Substitutions in a minibinder against S-adenosylmethionine decarboxylase proenzyme

The target is S-adenosylmethionine decarboxylase proenzyme from Actinomycetes.

Target sequence: MAFTLEENGISFAGTHITIDIWDADHLDDEPVVEEALRRAAKDCGATLLDFFLHKFRPQGITAVAVLGESHISIHAWPEIRYAALDVFTCGSCNPYDAIPALQDAFAPGRIQIVEQKRGICCN

Starting binder: GKTLAIRVAGHPVEILATHEREGGSDDPSVPAPRLTVIMIVKAKKLSPAEWREIADARDALLAALLQ

A model of the two together, with the target as the first chain:
């Protein structure tokens, strides 16, 4: 990791959030999922490099947006109205900026976010 | 760890922050302290200003934790 950032006196390489959404809709809708991830990447200030989506039978989606600053991914279980997302950003991007697009697309009843600073420098 | 429970626009928000060495080790030779924040937001939609209120609470909690 080439660059370091600083918050609260701690130096680190990037911010990784994992997001659990519950009671969510549209989790088996490929166009909605793709647009949500593309919009989330744009809202973070990230450059989208590649996008991959796989639809499972009978239902379920896994998708990954590869970014110049890292990635956004989703694993969706429509049958239990749940999805697990990752947003990893570096540089000036803020991964929390991805969340409004996800709320718009999936309308979850509950969001749990776990944040970890990655690459904390141990000088 | 430190915890904070607030309401933003009437919705419950819980924040927990911890700062420790990997694996919870007390060994000073174990590098890279781990900083973790967990937030639970029970709301279908929050505005950008409401998300900023959560971010400010997170920052205050982290400042208190890391002092």
């Amino acid at each position: 990791m080439a660059f370091t950032l600083e918050e609260n006196g701690i130096s680190f390489a990037g911010t990784h959030i994992t997001i659990d959404i519950w009671d969510a809709d549209h989790l088996d809708d490929e166009p909605v999922v793709e647009e949500a991830l593309r919009r989330a990447a744009k809202d973070c200030g990230a450059t989208l490099l590649d996008f991959f989506l796989h639809k499972f039978r009978p239902q379920g989606i896994t998708a990954v947006a590869v970014l110049g600053e890292s990635h956004i991914s989703i694993h969706a279980w429509p049958e239990i109205r749940y999805a697990a997302l990752d947003v990893f950003t570096c540089g000036s991007c803020n991964p929390y900026d991805a969340i409004p697009a996800l709320q718009d697309a999936f309308a979850p009843g509950r969001i749990q976010i776990v944040e970890q600073k990655r690459g904390i420098c141990c000088n | 760890g430190k915890t904070l429970a607030i309401r933003v626009a009437g919705h419950p928000v819980e924040i927990l922050a911890t700062h420790e060495r990997e694996g919870g080790s007390d060994d000073p030779s174990v590098p890279a302290p781990r900083l973790t924040v967990i937030m639970i937001v029970k709301a279908k939609k929050l505005s950008p200003a409401e998300w900023r209120e959560i971010a400010d609470a997170r920052d205050a909690l982290l400042a208190a934790l890391l002092q």

Every structure and outcome below is computed, and none has been confirmed by experiment.

1. Problem: What happens to predicted binding in the K44R variant? Solution: It likely goes up, making this the best design so far. In this binder loop, lysine offers only a backbone hydrogen bond to target Q103. Arginine keeps that bond and adds a salt bridge with target D23, hydrogen bonds to the D23 and A107 backbones, and packing against P108 and G109. Its broad, donor-rich tip seems to outweigh any repulsion from target R81.

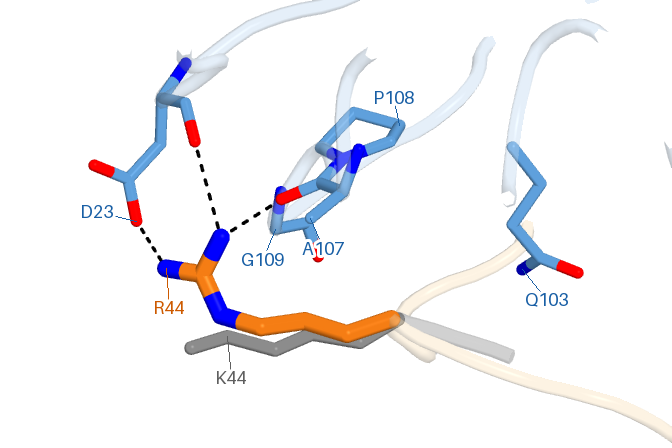
K44R near target D23, Q103 and A107 to G109, with the old side chain gray, the new one orange and target residues blue. In every panel, a dashed line is a polar contact in that particular model; a bond that most other predictions lack is treated as absent in the text.

2. Problem: Which direction does predicted affinity move with A43I/R44M? Solution: Downward, so the pair is dropped. Binder I43 rests against target Q103 and I111, but methionine holds none of arginine's contacts. Losing that polar network is a plausible cause, though this round does not separate the substitutions.

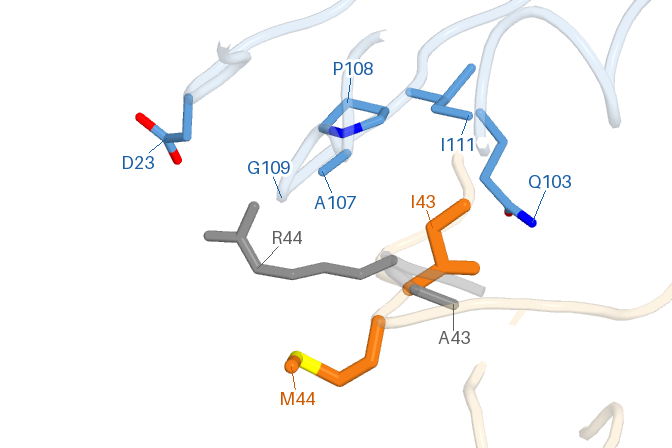
A43I/R44M near target D23, Q103, P108 and I111.

3. Problem: What does I40E/A55E do to binding? Solution: It strengthens predicted binding, and both substitutions carry forward. On the binder's third strand, E40 trades contact with target Q112 for a salt bridge with R110. On the binder's helix, where alanine had no lasting partner, E55 hydrogen-bonds to target N94 and meets Y96, although the like-charged D97 is close. Either substitution could supply the gain.

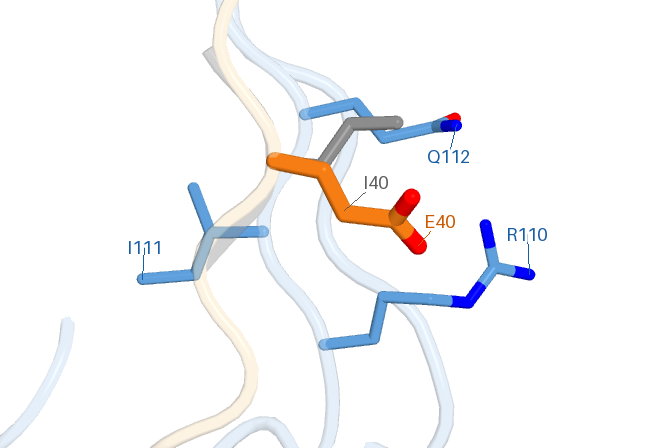
I40E beside target R110, I111 and Q112.

4. Problem: True or false: S29D lowers predicted binding relative to the best design so far. Solution: False; it is expected to bind about as well, and is not kept. Neither residue at this loop position makes lasting contact with the target.

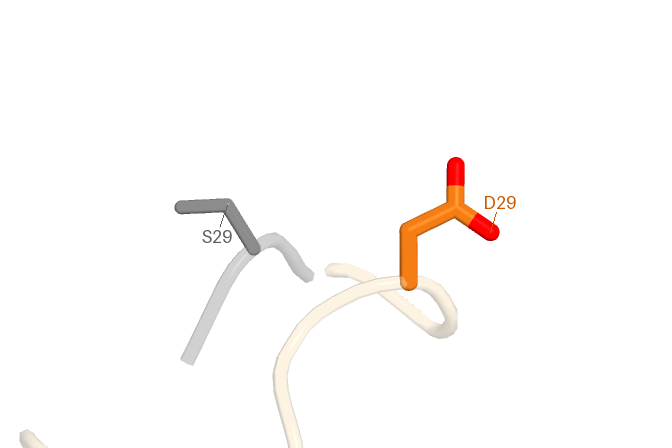
S29D, with the old binder overlaid on the new pose and no target residue near enough to draw.

5. Problem: What happens to predicted binding in the T36K/W51F variant? Solution: It falls sharply, and the pair is dropped. Beforehand, the binder's strand residue T36 only grazes the target, while its helix residue W51 lies against target I99, P100, I111 and I113 and hydrogen-bonds to Q103. Phenylalanine is smaller and cannot form that bond, which may matter, but the variant cannot be placed reliably, so its contacts are unknown.

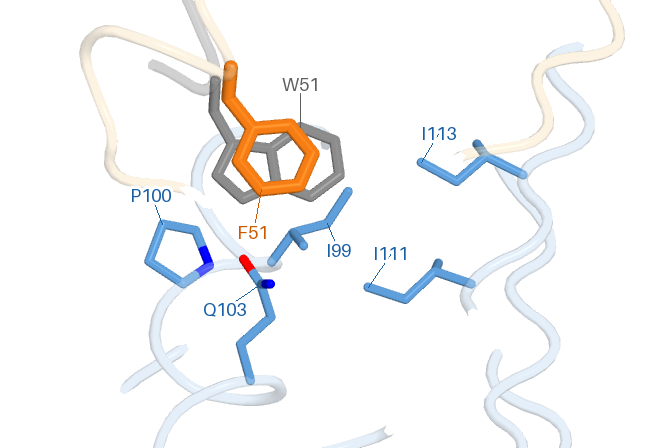
W51F with target I99, P100, Q103, I111 and I113.

6. Problem: Which direction does modelled affinity move with R44K? Solution: Downward, so arginine stays. Lysine loses the bonds to target D23 and A107 and merely brushes the surface. As in round 1, positive charge alone appears insufficient without arginine's reach and hydrogen bonding.

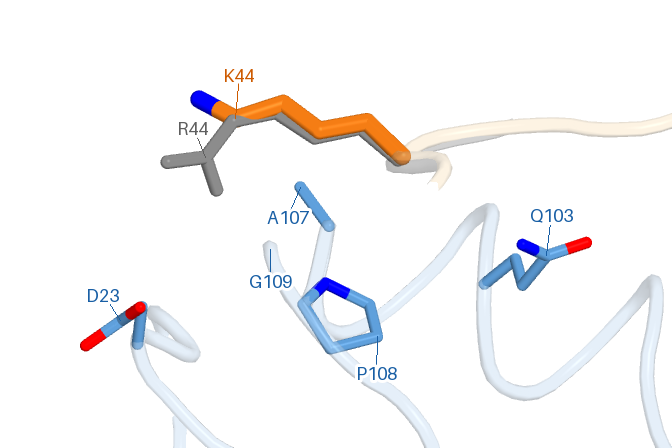
R44K near target D23, Q103 and A107 to G109.

7. Problem: What does E40L do to binding? Solution: It weakens predicted binding, so glutamate stays. Leucine leans on target Q112 but gives up the salt bridge with R110, suggesting that charge pairing suits this strand position better than hydrophobic contact.

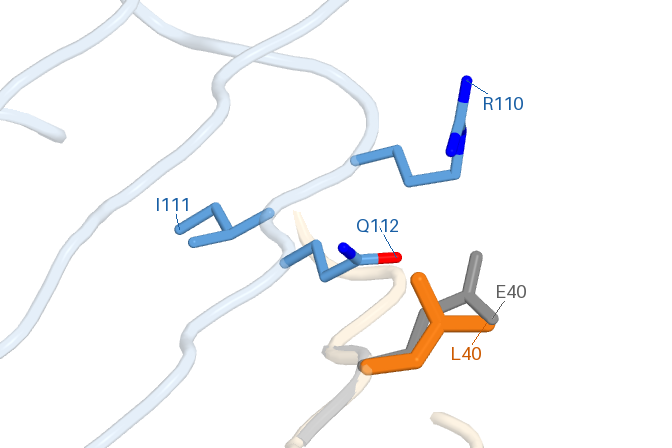
E40L beside target R110, I111 and Q112.

8. Problem: True or false: M39I/E55F lowers predicted binding relative to the best design so far. Solution: False; it is predicted to bind better, and both substitutions carry forward. Binder I39 keeps methionine's contacts with target Y96 and I113, and its branched shape generally suits strands. Binder F55 still meets target Y96, losing the N94 hydrogen bond but also the repulsion from D97. Neither substitution can be credited alone.

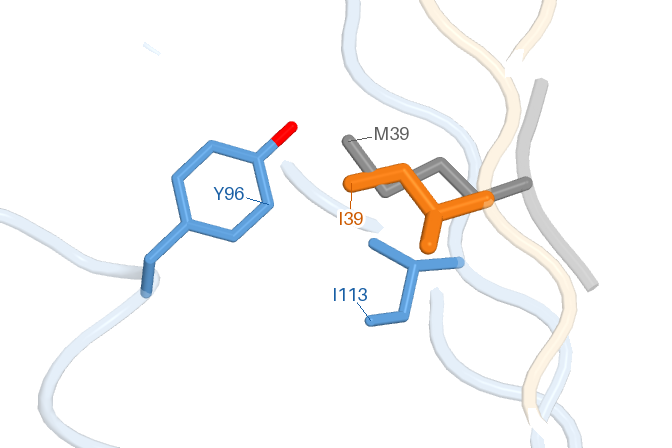
M39I beside target Y96 and I113.

9. Problem: What happens to predicted binding in the L62V variant? Solution: It likely stays put, and leucine is retained. At this helix position both residues only skim target E7 and N8, so shortening the side chain probably costs little.

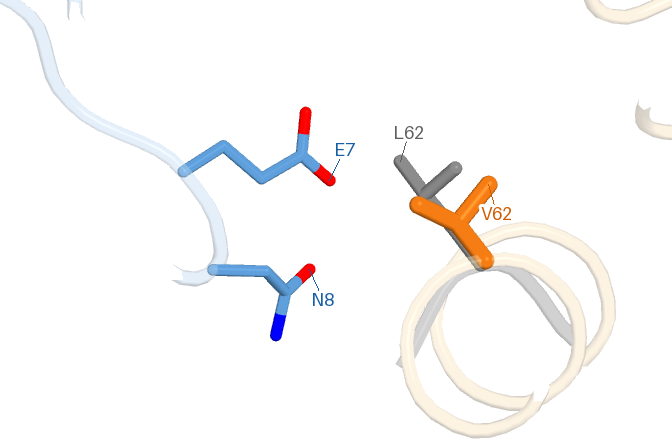
L62V near target E7 and N8.

10. Problem: Which direction does computed affinity move with V41M/K45P? Solution: Steeply downward, and neither is kept. Binder M41 preserves the strand's backbone bond to target I111 and adds packing there, while P45, like lysine, hardly reaches the target. Nearby, binder E40 and K42 stop packing against target R110, and binder A43 shifts its backbone bond from target Q103 to G109. The longer methionine or the rigid proline may distort the passage from strand to loop.

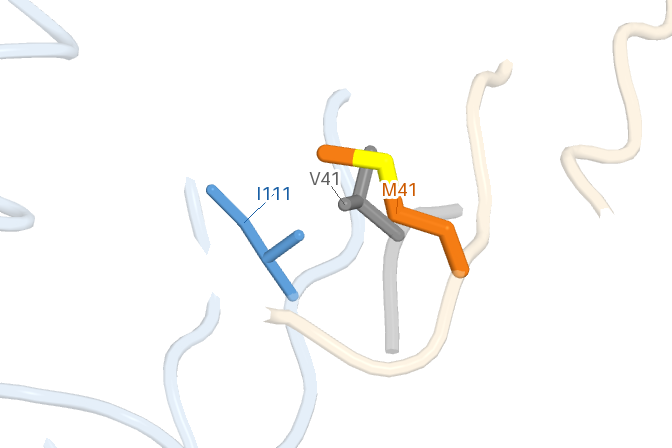
V41M beside target I111.

11. Problem: What does I39Y do to binding? Solution: It greatly weakens predicted binding, so isoleucine stays. Tyrosine keeps the old contacts and adds a hydrogen bond to target Y96, yet binder I38, R44 and W51 lose packing against target Q112, G109 and P100, respectively. The bulky ring may nudge the surrounding interface out of position.

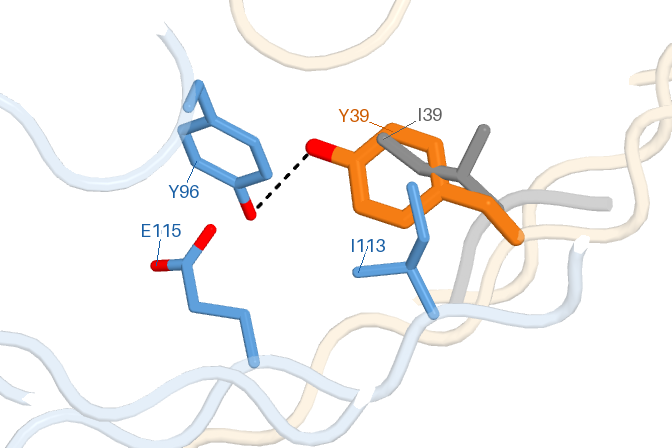
I39Y with target Y96, I113 and E115.

12. Problem: True or false: R44D lowers predicted binding relative to the best design so far. Solution: True; it is expected to bind less well, and is dropped. Aspartate loses arginine's bonds and only grazes target Q103 and P108. A short acidic side chain seems a poor match for target D23 and nearby backbone oxygens, even with target R81 in the vicinity.

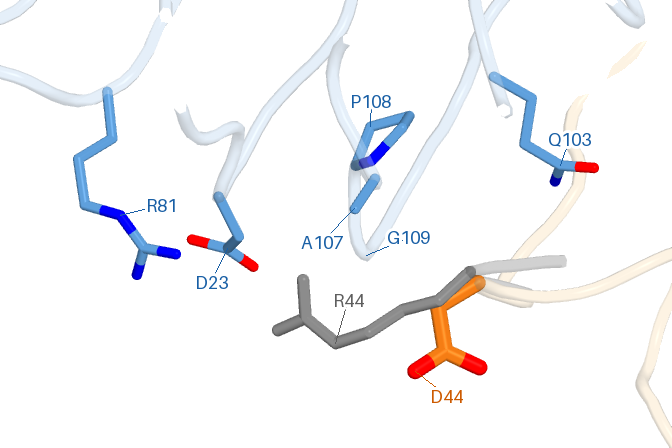
R44D near target D23, R81, Q103 and A107 to G109.

13. Problem: What happens to predicted binding in the F55E/L62I variant? Solution: It likely holds steady, and the pair is not adopted. Binder E55 stays against target Y96 and regains both the N94 bond and the unfavorable closeness to D97, while binder I62 remains peripheral. Binder R58 loses a salt bridge with target E7 but escapes the like-charged K117. These changes may roughly cancel.

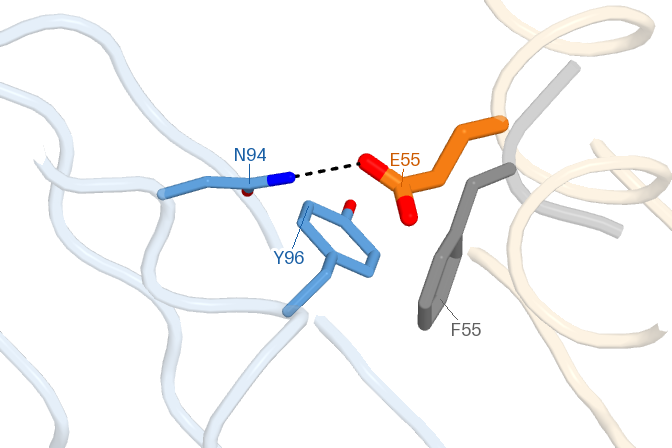
F55E beside target N94 and Y96.

14. Problem: Which direction does predicted affinity move with F55L/L62F? Solution: Far downward, so both are dropped. Binder L55 still meets target Y96, and binder F62 scarcely reaches target N8. Binder R58 loses its target E7 salt bridge and Y96 contact. Since round 13 tolerates losing that bridge, the contacts do not fully explain so large a fall.

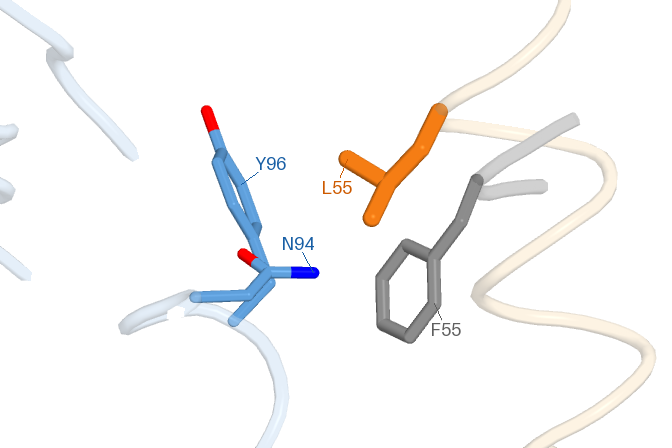
F55L beside target N94 and Y96.

15. Problem: What does W51Y do to binding? Solution: It weakens modelled binding, so tryptophan stays. Tyrosine still touches target I99 and Q103 but loses P100, I111 and the Q103 hydrogen bond. Tryptophan's double ring appears better able to span the target's helix and strand.

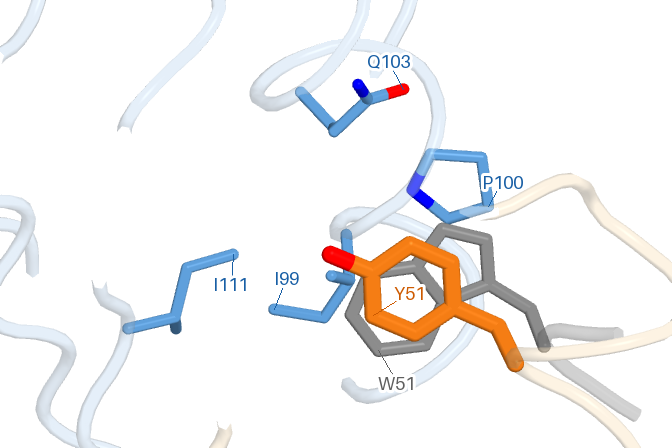
W51Y with target I99, P100, Q103 and I111.

16. Problem: True or false: A32V/P33T lowers predicted binding relative to the best design so far. Solution: False; it is predicted to bind better, and both are kept. The old residues, at the entry to the binder's third strand, only brush target I120 and C122. Valine now packs against target I10, threonine stays marginal, and binder T36 gains contact with target Q116. Added hydrophobic contact or a backbone freed from proline could be responsible.

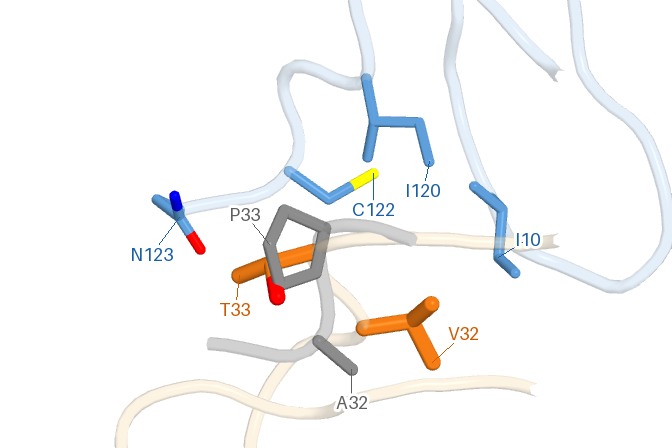
A32V/P33T near target I10, I120, C122 and N123.

The best design overall comes from round 16. It carries A32V/P33T/M39I/I40E/K44R/A55F, has a confidently modelled interface, and is predicted to bind far better than the start.

Final binder: GKTLAIRVAGHPVEILATHEREGGSDDPSVPVTRLTVIIEVKARKLSPAEWREIFDARDALLAALLQ

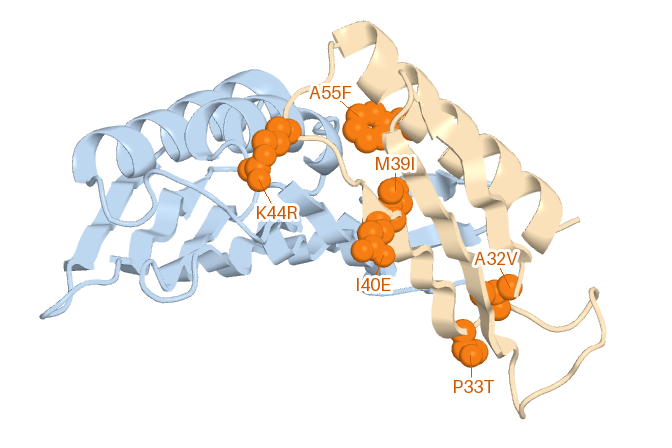
The whole final complex, with the target pale blue, the binder pale orange and side chains that differ from the start as orange spheres.

The predictions favor a binder strand that pairs with the target's own, with backbone bonds from binder V37, I39 and V41 to target E115, I113 and I111. Around it, the clearest preferences are arginine at binder position 44, facing target D23 and A107; glutamate at 40, opposite target R110; and tryptophan at 51, across target I99, P100, Q103 and I111. Position 39 suits a moderately sized hydrophobic residue. Binder V32, T33 and F55 belong to the best design, but their support comes only from paired substitutions.

The predictions argue against tyrosine at binder position 39, a smaller ring at 51, and losing E40 or R44, as well as the pairs V41M/K45P and F55L/L62F. Modest substitutions with little or no target contact, such as S29D and L62V, make little predicted difference.